Nanobody mutations against UPF0145 protein FA014_13225

Target, UPF0145 protein FA014_13225: MIVVTSNEIPGYRIQAVLGEVMGLTVRSTNIGANFTAGFRSIGGGEIPEYTKIMYESRHEVMRRMTEEAAQRGANAIVAMRFDTDSIGQFSEVCAYGTAVIAEPIPGGEPGATGQSAQIAAQQPGR

Starting nanobody binder, numbered sequentially along the chain: DVQLQESGGGLVQAGGSLRLSCAASGSVSSFNSMGWWRQAPGKEREFVARITRLGITYLADSVKGRFTISIDSAENTLALQMNRLKPEDTAVYYCFAVRSLVYWGQGTQVTVSS

Computed backbone of the complex, before any changes:
């Protein structure tokens, strides 16, 4: 699935707009011994164990968002954003965007790119 | 490599029915969605119907109440049941499927005579 932060996909045209999609997770900031084991960075440095948990949270919300898009029949998401917030002792991570059906623009048509022309040329029956 | 093959087109009188089928070279469950577009001579392509992996259907206003889209998992086919056909429905009907790319069939001719 193509996921972009722009409103358009260079070299592609949007055939259909399928609506907003999101992936969301909420986690407790009072993570047990695994979180506290990261305090080796005393003095304000990176806490590797917490970085890993936050990275995994972003990966999971991306997965949930792209699955929702696939269930709606999309092959792409445009205007994708992350959002994070704190809700008391909880952390929220969200990914959201607009699910679309996008087609590569063939070579020789306005808006085509070298990449889109190559991809369009590889499709059987076109 | 995805191949789609339409069948079931032909000549029918106005008010009649046809059932189009689209066979896929892979499992129909592997696509995010499948559907139908049509193109009449001298006109742009027109959306007809789409069905998602969850079975949610979308139909163009011009065919609502007359056309039904479905997936037959046992036959591994997409179907379009077309009832109460009108001369305006005369077109080449193209099957499409969505995964990483959009895949198209070669088309089947439907002709509705008055």
């Amino acid at each position: 699935m193509i996921v972009v932060t722009s409103n358009e996909i260079p070299g592609y045209r949007i055939q259909a707009v399928l609506g907003e999609v999101m992936g969301l997770t909420v986690r407790s900031t009072n993570i047990g011994a695994n979180f506290t084991a990261g305090f080796r960075s005393i003095g304000g440095g990176e806490i590797p164990e917490y970085t890993k948990i936050m990275y995994e949270s972003r990966h999971e919300v991306m997965r949930r968002m792209t699955e929702e898009a696939a269930q709606r029949g999309a092959n792409a998401i445009v205007a994708m954003r992350f959002d994070t917030d704190s809700i008391g002792q909880f952390s929220e991570v969200c990914a959201y965007g607009t699910a679309v059906i996008a087609e590569p623009i063939p070579g020789g048509e306005p808006g085509a790119t070298g990449q889109s022309a190559q991809i369009a040329a590889q499709q059987p029956g076109r | 490599d995805v191949q789609l093959q339409e069948s079931g087109g032909g000549l029918v009188q106005a008010g009649g029915s046809l059932r189009l089928s689209c066979a896929a070279s892979g499992s129909v469950s592997s696509f995010n969605s499948m559907g139908w577009w049509r193109q009449a001579p001298g006109k742009e392509r027109e959306f007809v119907a789409r069905i998602t992996r969850l079975g949610i259907t979308y139909l163009a206003d011009s065919v609502k109440g007359r056309f039904t889209i479905s997936i037959d998992s046992a036959e591994n086919t997409l179907a379009l049941q077309m009832n109460r056909l009108k001369p305006e429905d005369t077109a080449v009907y193209y099957c499409f499927a969505v995964r990483s790319l959009v895949y198209w069939g070669q088309g089947t001719q439907v002709t509705v005579s008055s």

All structures described here, and every gain, loss or neutral effect, were computed rather than measured.

Mutant 1. With S100R in the binder's CDR3, the target was predicted to be engaged better than by the starting design. Both serine and arginine hydrogen-bonded to target N75 through their backbone. The longer, charged side chain added no contact, so the contacts did not explain the gain. S100R was kept, and this mutant became the baseline.

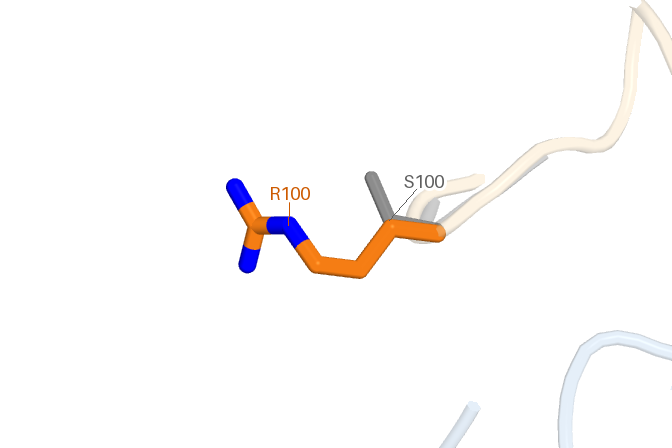
S100R, with the old side chain in gray and the new in orange; target residues, blue in close-ups, are too distant to appear here. Here and below, any dashes link polar atoms that lie close in one sampled model; the discussion ignores those that don't recur across predictions.

Mutant 2. Carrying F96L in CDR3, the modelled complex appeared less stable than the baseline. The phenylalanine had only grazed target Q15, and leucine made no lasting contact. Elsewhere, binder R50 gained contacts with target L18 and R72, as did binder L101 with target Q123, but salt bridges from binder R45 to target E103 and binder R53 to target E67 disappeared. The ring may have helped set the binder's orientation, and F96 was retained.

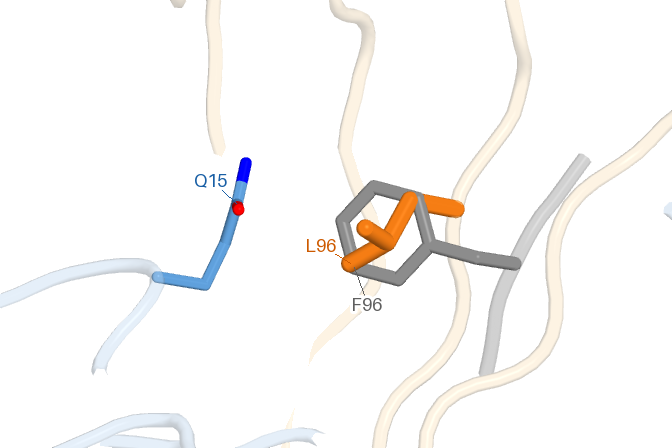
F96L beside target Q15.

Mutant 3. Evaluated V98I in CDR3; the predicted effect was strongly detrimental. Valine had rested against target N75 and I101, whereas the mutant could not be placed reliably on the target. Isoleucine is similarly hydrophobic and only one carbon larger, which suggested a site with little spare room. V98 stayed.

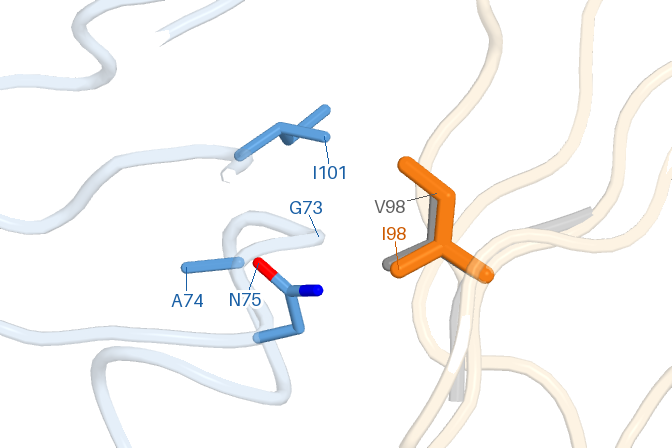
V98I laid onto the earlier design's pose, with target G73, A74, N75 and I101.

Mutant 4. With T52E and R53L together in CDR2, predicted engagement was far worse than for the baseline. Binder T52 had lain against target R72, and binder R53 had paired with target E67. Although glutamate might have complemented R72, no dependable binding mode emerged. The added bulk and charge at 52 could not be separated from removal of the salt bridge at 53, and both mutations were dropped.

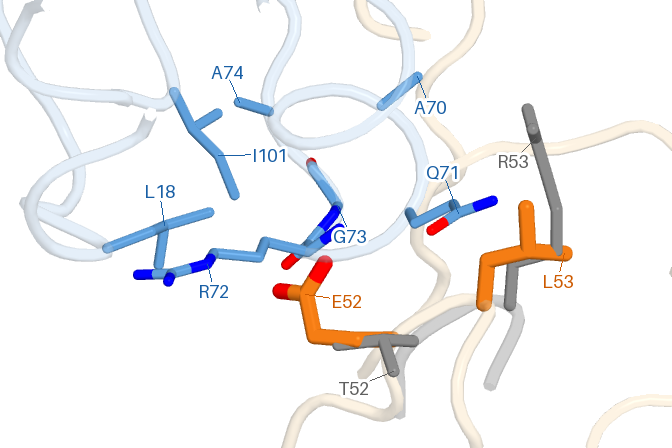
T52E and R53L laid onto the earlier design's pose, with target L18, A70 through A74, and I101.

Mutant 5. Carrying R100P in CDR3, the computed complex appeared less stable than the baseline. The arginine backbone had hydrogen-bonded to target N75; with proline, the binder's placement was uncertain. Proline restricts backbone rotation and may have disfavored the loop shape that fitted the target. R100 remained.

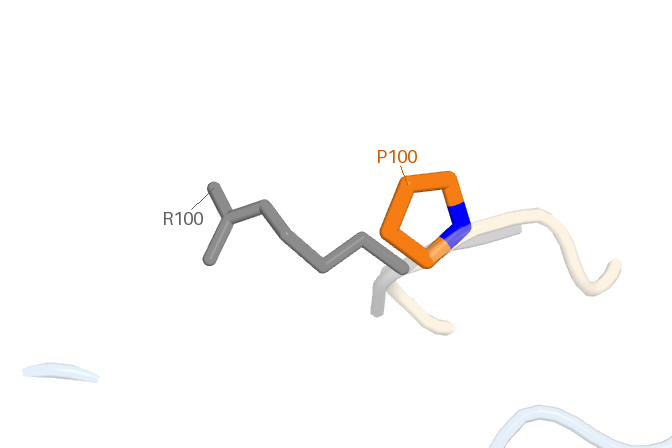
R100P, with no target residue near enough to be drawn.

Mutant 6. Assessed N32Y in CDR1; the computed verdict was a large loss. Asparagine had nestled against target A70 and G73 and hydrogen-bonded to the backbone of target A74. The mutant gave no trustworthy pose, plausibly because a bulky ring could not reproduce a short amide's close approach to the main chain. N32Y was discarded.

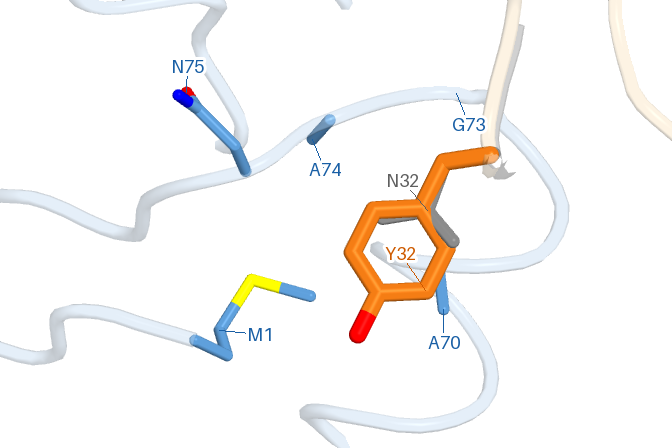
N32Y among target M1, A70, G73, A74 and N75.

Mutant 7. With V102L in CDR3, the target was expected to be held far less well than by the baseline. Valine had packed against target E103 while its backbone hydrogen-bonded to target Q123. Leucine, which is longer and branches farther from the backbone, left the binding geometry unresolved and may have fitted this spot poorly. The baseline stood.

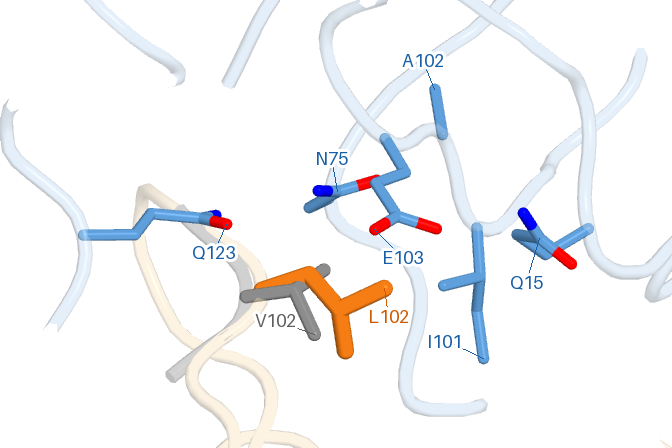
V102L with target Q15, N75, I101, A102, E103 and Q123.

Mutant 8. Carrying L101R in CDR3, the modelled complex appeared much less stable than the baseline. Leucine had made a hydrophobic contact with I119 on a target helix, and the arginine mutant found no convincing position. Putting a charge against that nonpolar side chain was a likely cost. L101 was retained.

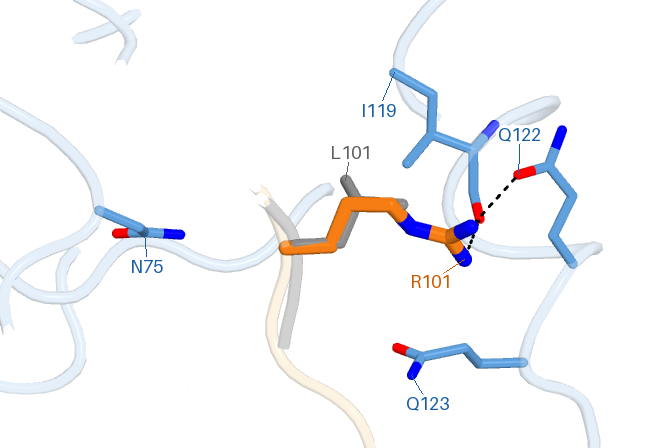
L101R near target N75, I119, Q122 and Q123.

Mutant 9. Evaluated T52L in CDR2; the predicted effect was detrimental. Threonine had sat against target R72, but no reliable contacts could be assigned with leucine. Together with mutant 4, this hinted that larger side chains fitted poorly at 52, although only this mutant isolated the position. T52L was not kept.

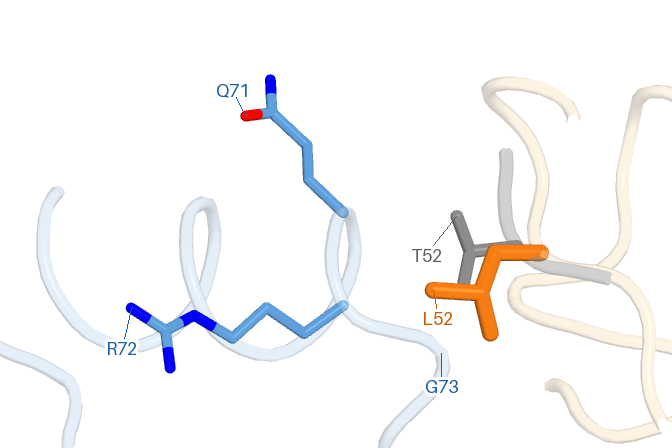
T52L beside target Q71, R72 and G73.

Mutant 10. With T52A and L54D in CDR2, the target was predicted to be engaged better than by the baseline. Alanine still touched target R72. Binder D54 kept leucine's contact with target Q71 and added a backbone-to-backbone hydrogen bond to it. Binder R53 gave up its salt bridge to target E67, gaining packing and its own main-chain bond with Q71. The loop may have settled more closely against the end of this target helix, but neither mutation could be credited alone. Both entered the baseline.

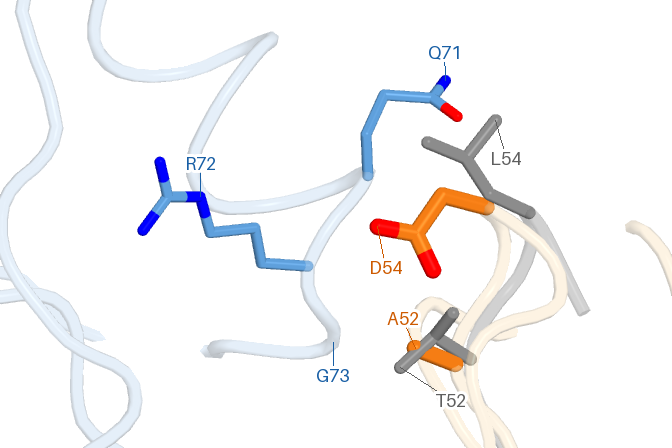
T52A and L54D with target Q71, R72 and G73.

Mutant 11. Carrying R53K in CDR2, the computed complex appeared about as stable as the baseline. Lysine preserved the positive charge and the packing against target Q71, but not the main-chain hydrogen bond. That bond therefore seemed to contribute little by itself. The baseline kept R53.

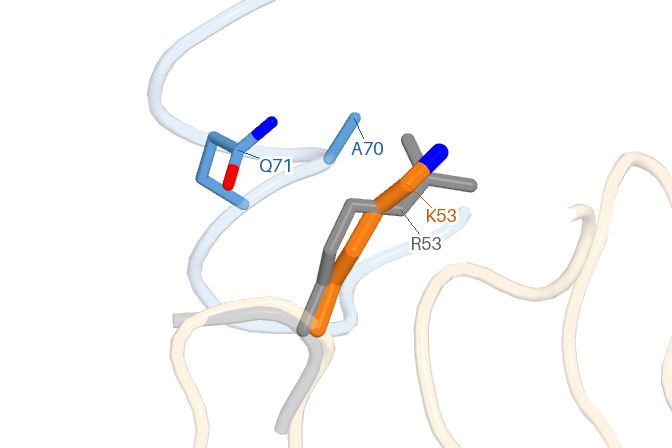
R53K beside target A70 and Q71.

Mutant 12. Assessed S33A in CDR1; the computed verdict was beneficial. Serine had both touched target G73 and hydrogen-bonded to its backbone, while alanine kept only the packing. A hydroxyl must shed water to enter an interface, and here its bond may not have repaid that cost. S33A was carried forward.

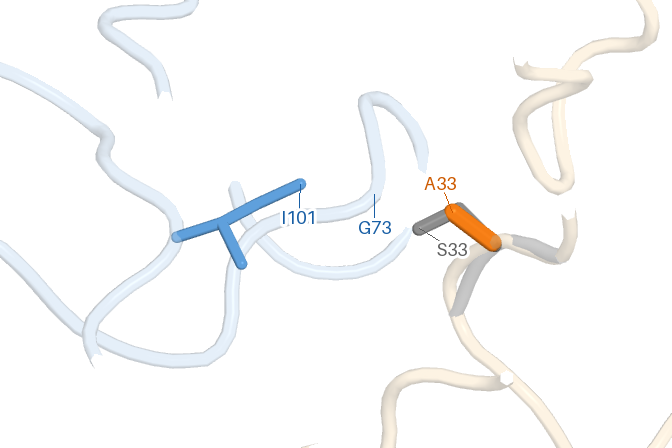
S33A with target G73 and I101.

Mutant 13. With R100P placed in the updated baseline, predicted engagement was far worse. This time the backbone hydrogen bond to target N75 persisted, presumably through the carbonyl, since proline has no amide hydrogen. Binder R50, however, lost its packing against target I101. As in mutant 5, a constrained CDR3 may have disturbed the wider fit, and R100 stayed.

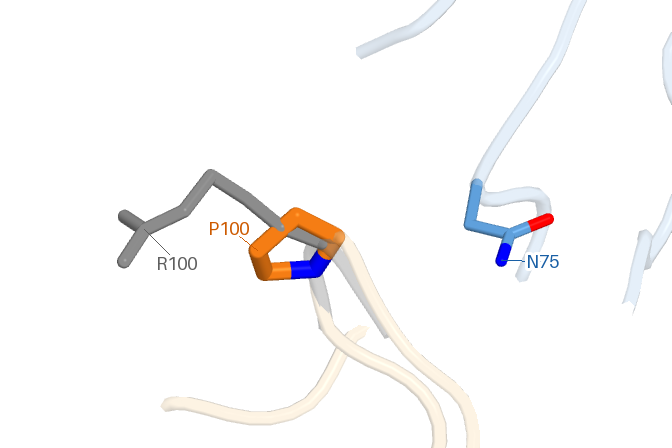
R100P beside target N75.

Mutant 14. Carrying Y103W in CDR3, the modelled complex appeared roughly as stable as the baseline. Tyrosine had only brushed target Q123, whereas the larger indole lay against target Q123 and P124. These loop residues sit near the target's C-terminus, where mobility could limit the value of extra packing. Y103W was not adopted.

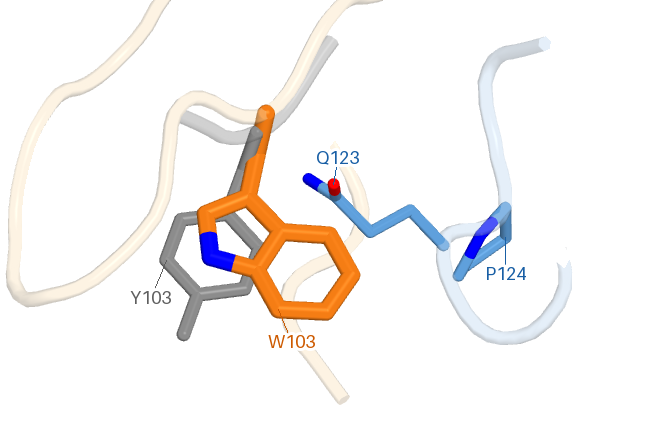
Y103W with target Q123 and P124.

Mutant 15. Evaluated V102A in CDR3; the predicted effect was strongly detrimental. Valine's packing against target E103 and backbone bond to target Q123 gave way to a poorly defined complex. Since both shrinking and enlarging this side chain were costly, valine's size and branched shape seemed to matter. V102 remained.

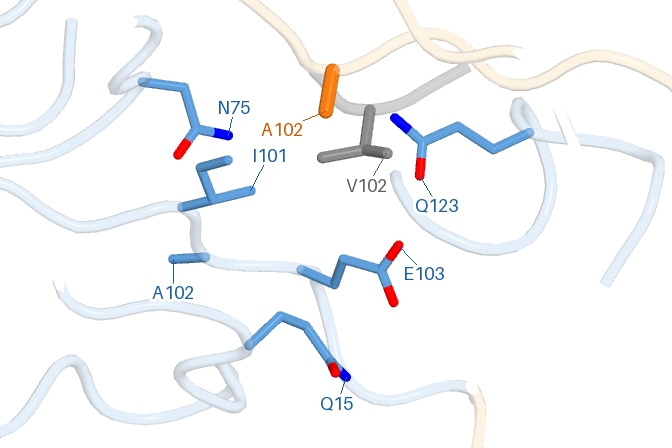
V102A among target Q15, N75, I101, A102, E103 and Q123.

Mutant 16. With V102P in CDR3, the target was predicted to be engaged less well than by the baseline. Proline preserved valine's contacts with target E103 and Q123 and also reached target P104, but binder framework residue W104 lost its hydrogen bond and packing with E103. Being close to valine in size, proline may have filled the site better than alanine or leucine while displacing the nearby tryptophan. V102P was dropped.

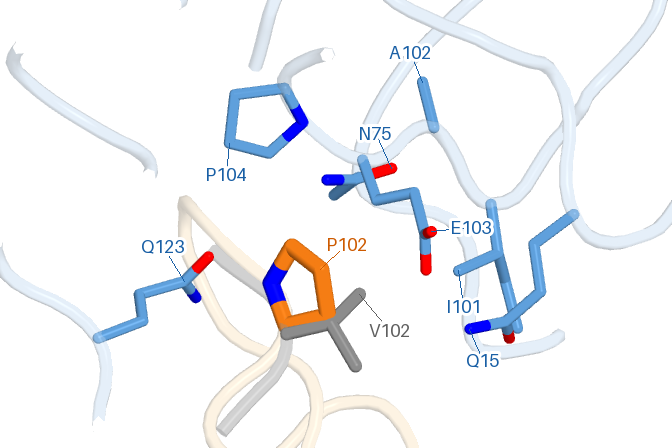
V102P with target Q15, N75, I101 through P104, and Q123.

The best design overall was mutant 12, carrying S33A, T52A, L54D and S100R. It was predicted to bind far better than the starting design, with moderate confidence in the modelled interface.

Final sequence: DVQLQESGGGLVQAGGSLRLSCAASGSVSSFNAMGWWRQAPGKEREFVARIARDGITYLADSVKGRFTISIDSAENTLALQMNRLKPEDTAVYYCFAVRRLVYWGQGTQVTVSS

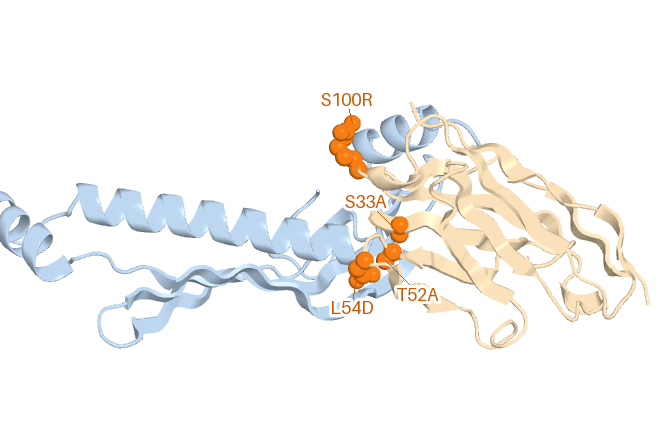
The final complex, with the target in pale blue, the binder in pale orange and side chains changed from the start as orange spheres.

Against the target's helix end and adjoining loop, A70 to A74, the predictions favored compact binder side chains and hydrogen bonds to the main chain. That meant a short amide at 32 bonding to target A74, alanine at 33 against target G73, and A52 with D54, tested only as a pair, against target R72 and Q71. Either arginine or lysine served at binder position 53.

In CDR3, they favored closely fitted aliphatic residues: V98 against target N75 and I101, L101 against target I119 and Q123, and V102 against target E103. Arginine was preferred at binder position 100, though its contacts did not show why. Binder W37, R50 and W104 completed the interface at target Q15, I101 and E103, respectively, but were never varied. The predictions argued against a bulky ring at binder position 32, larger side chains at 52 or 98, leucine at 96, proline at 100, arginine at 101, and every tested replacement of V102.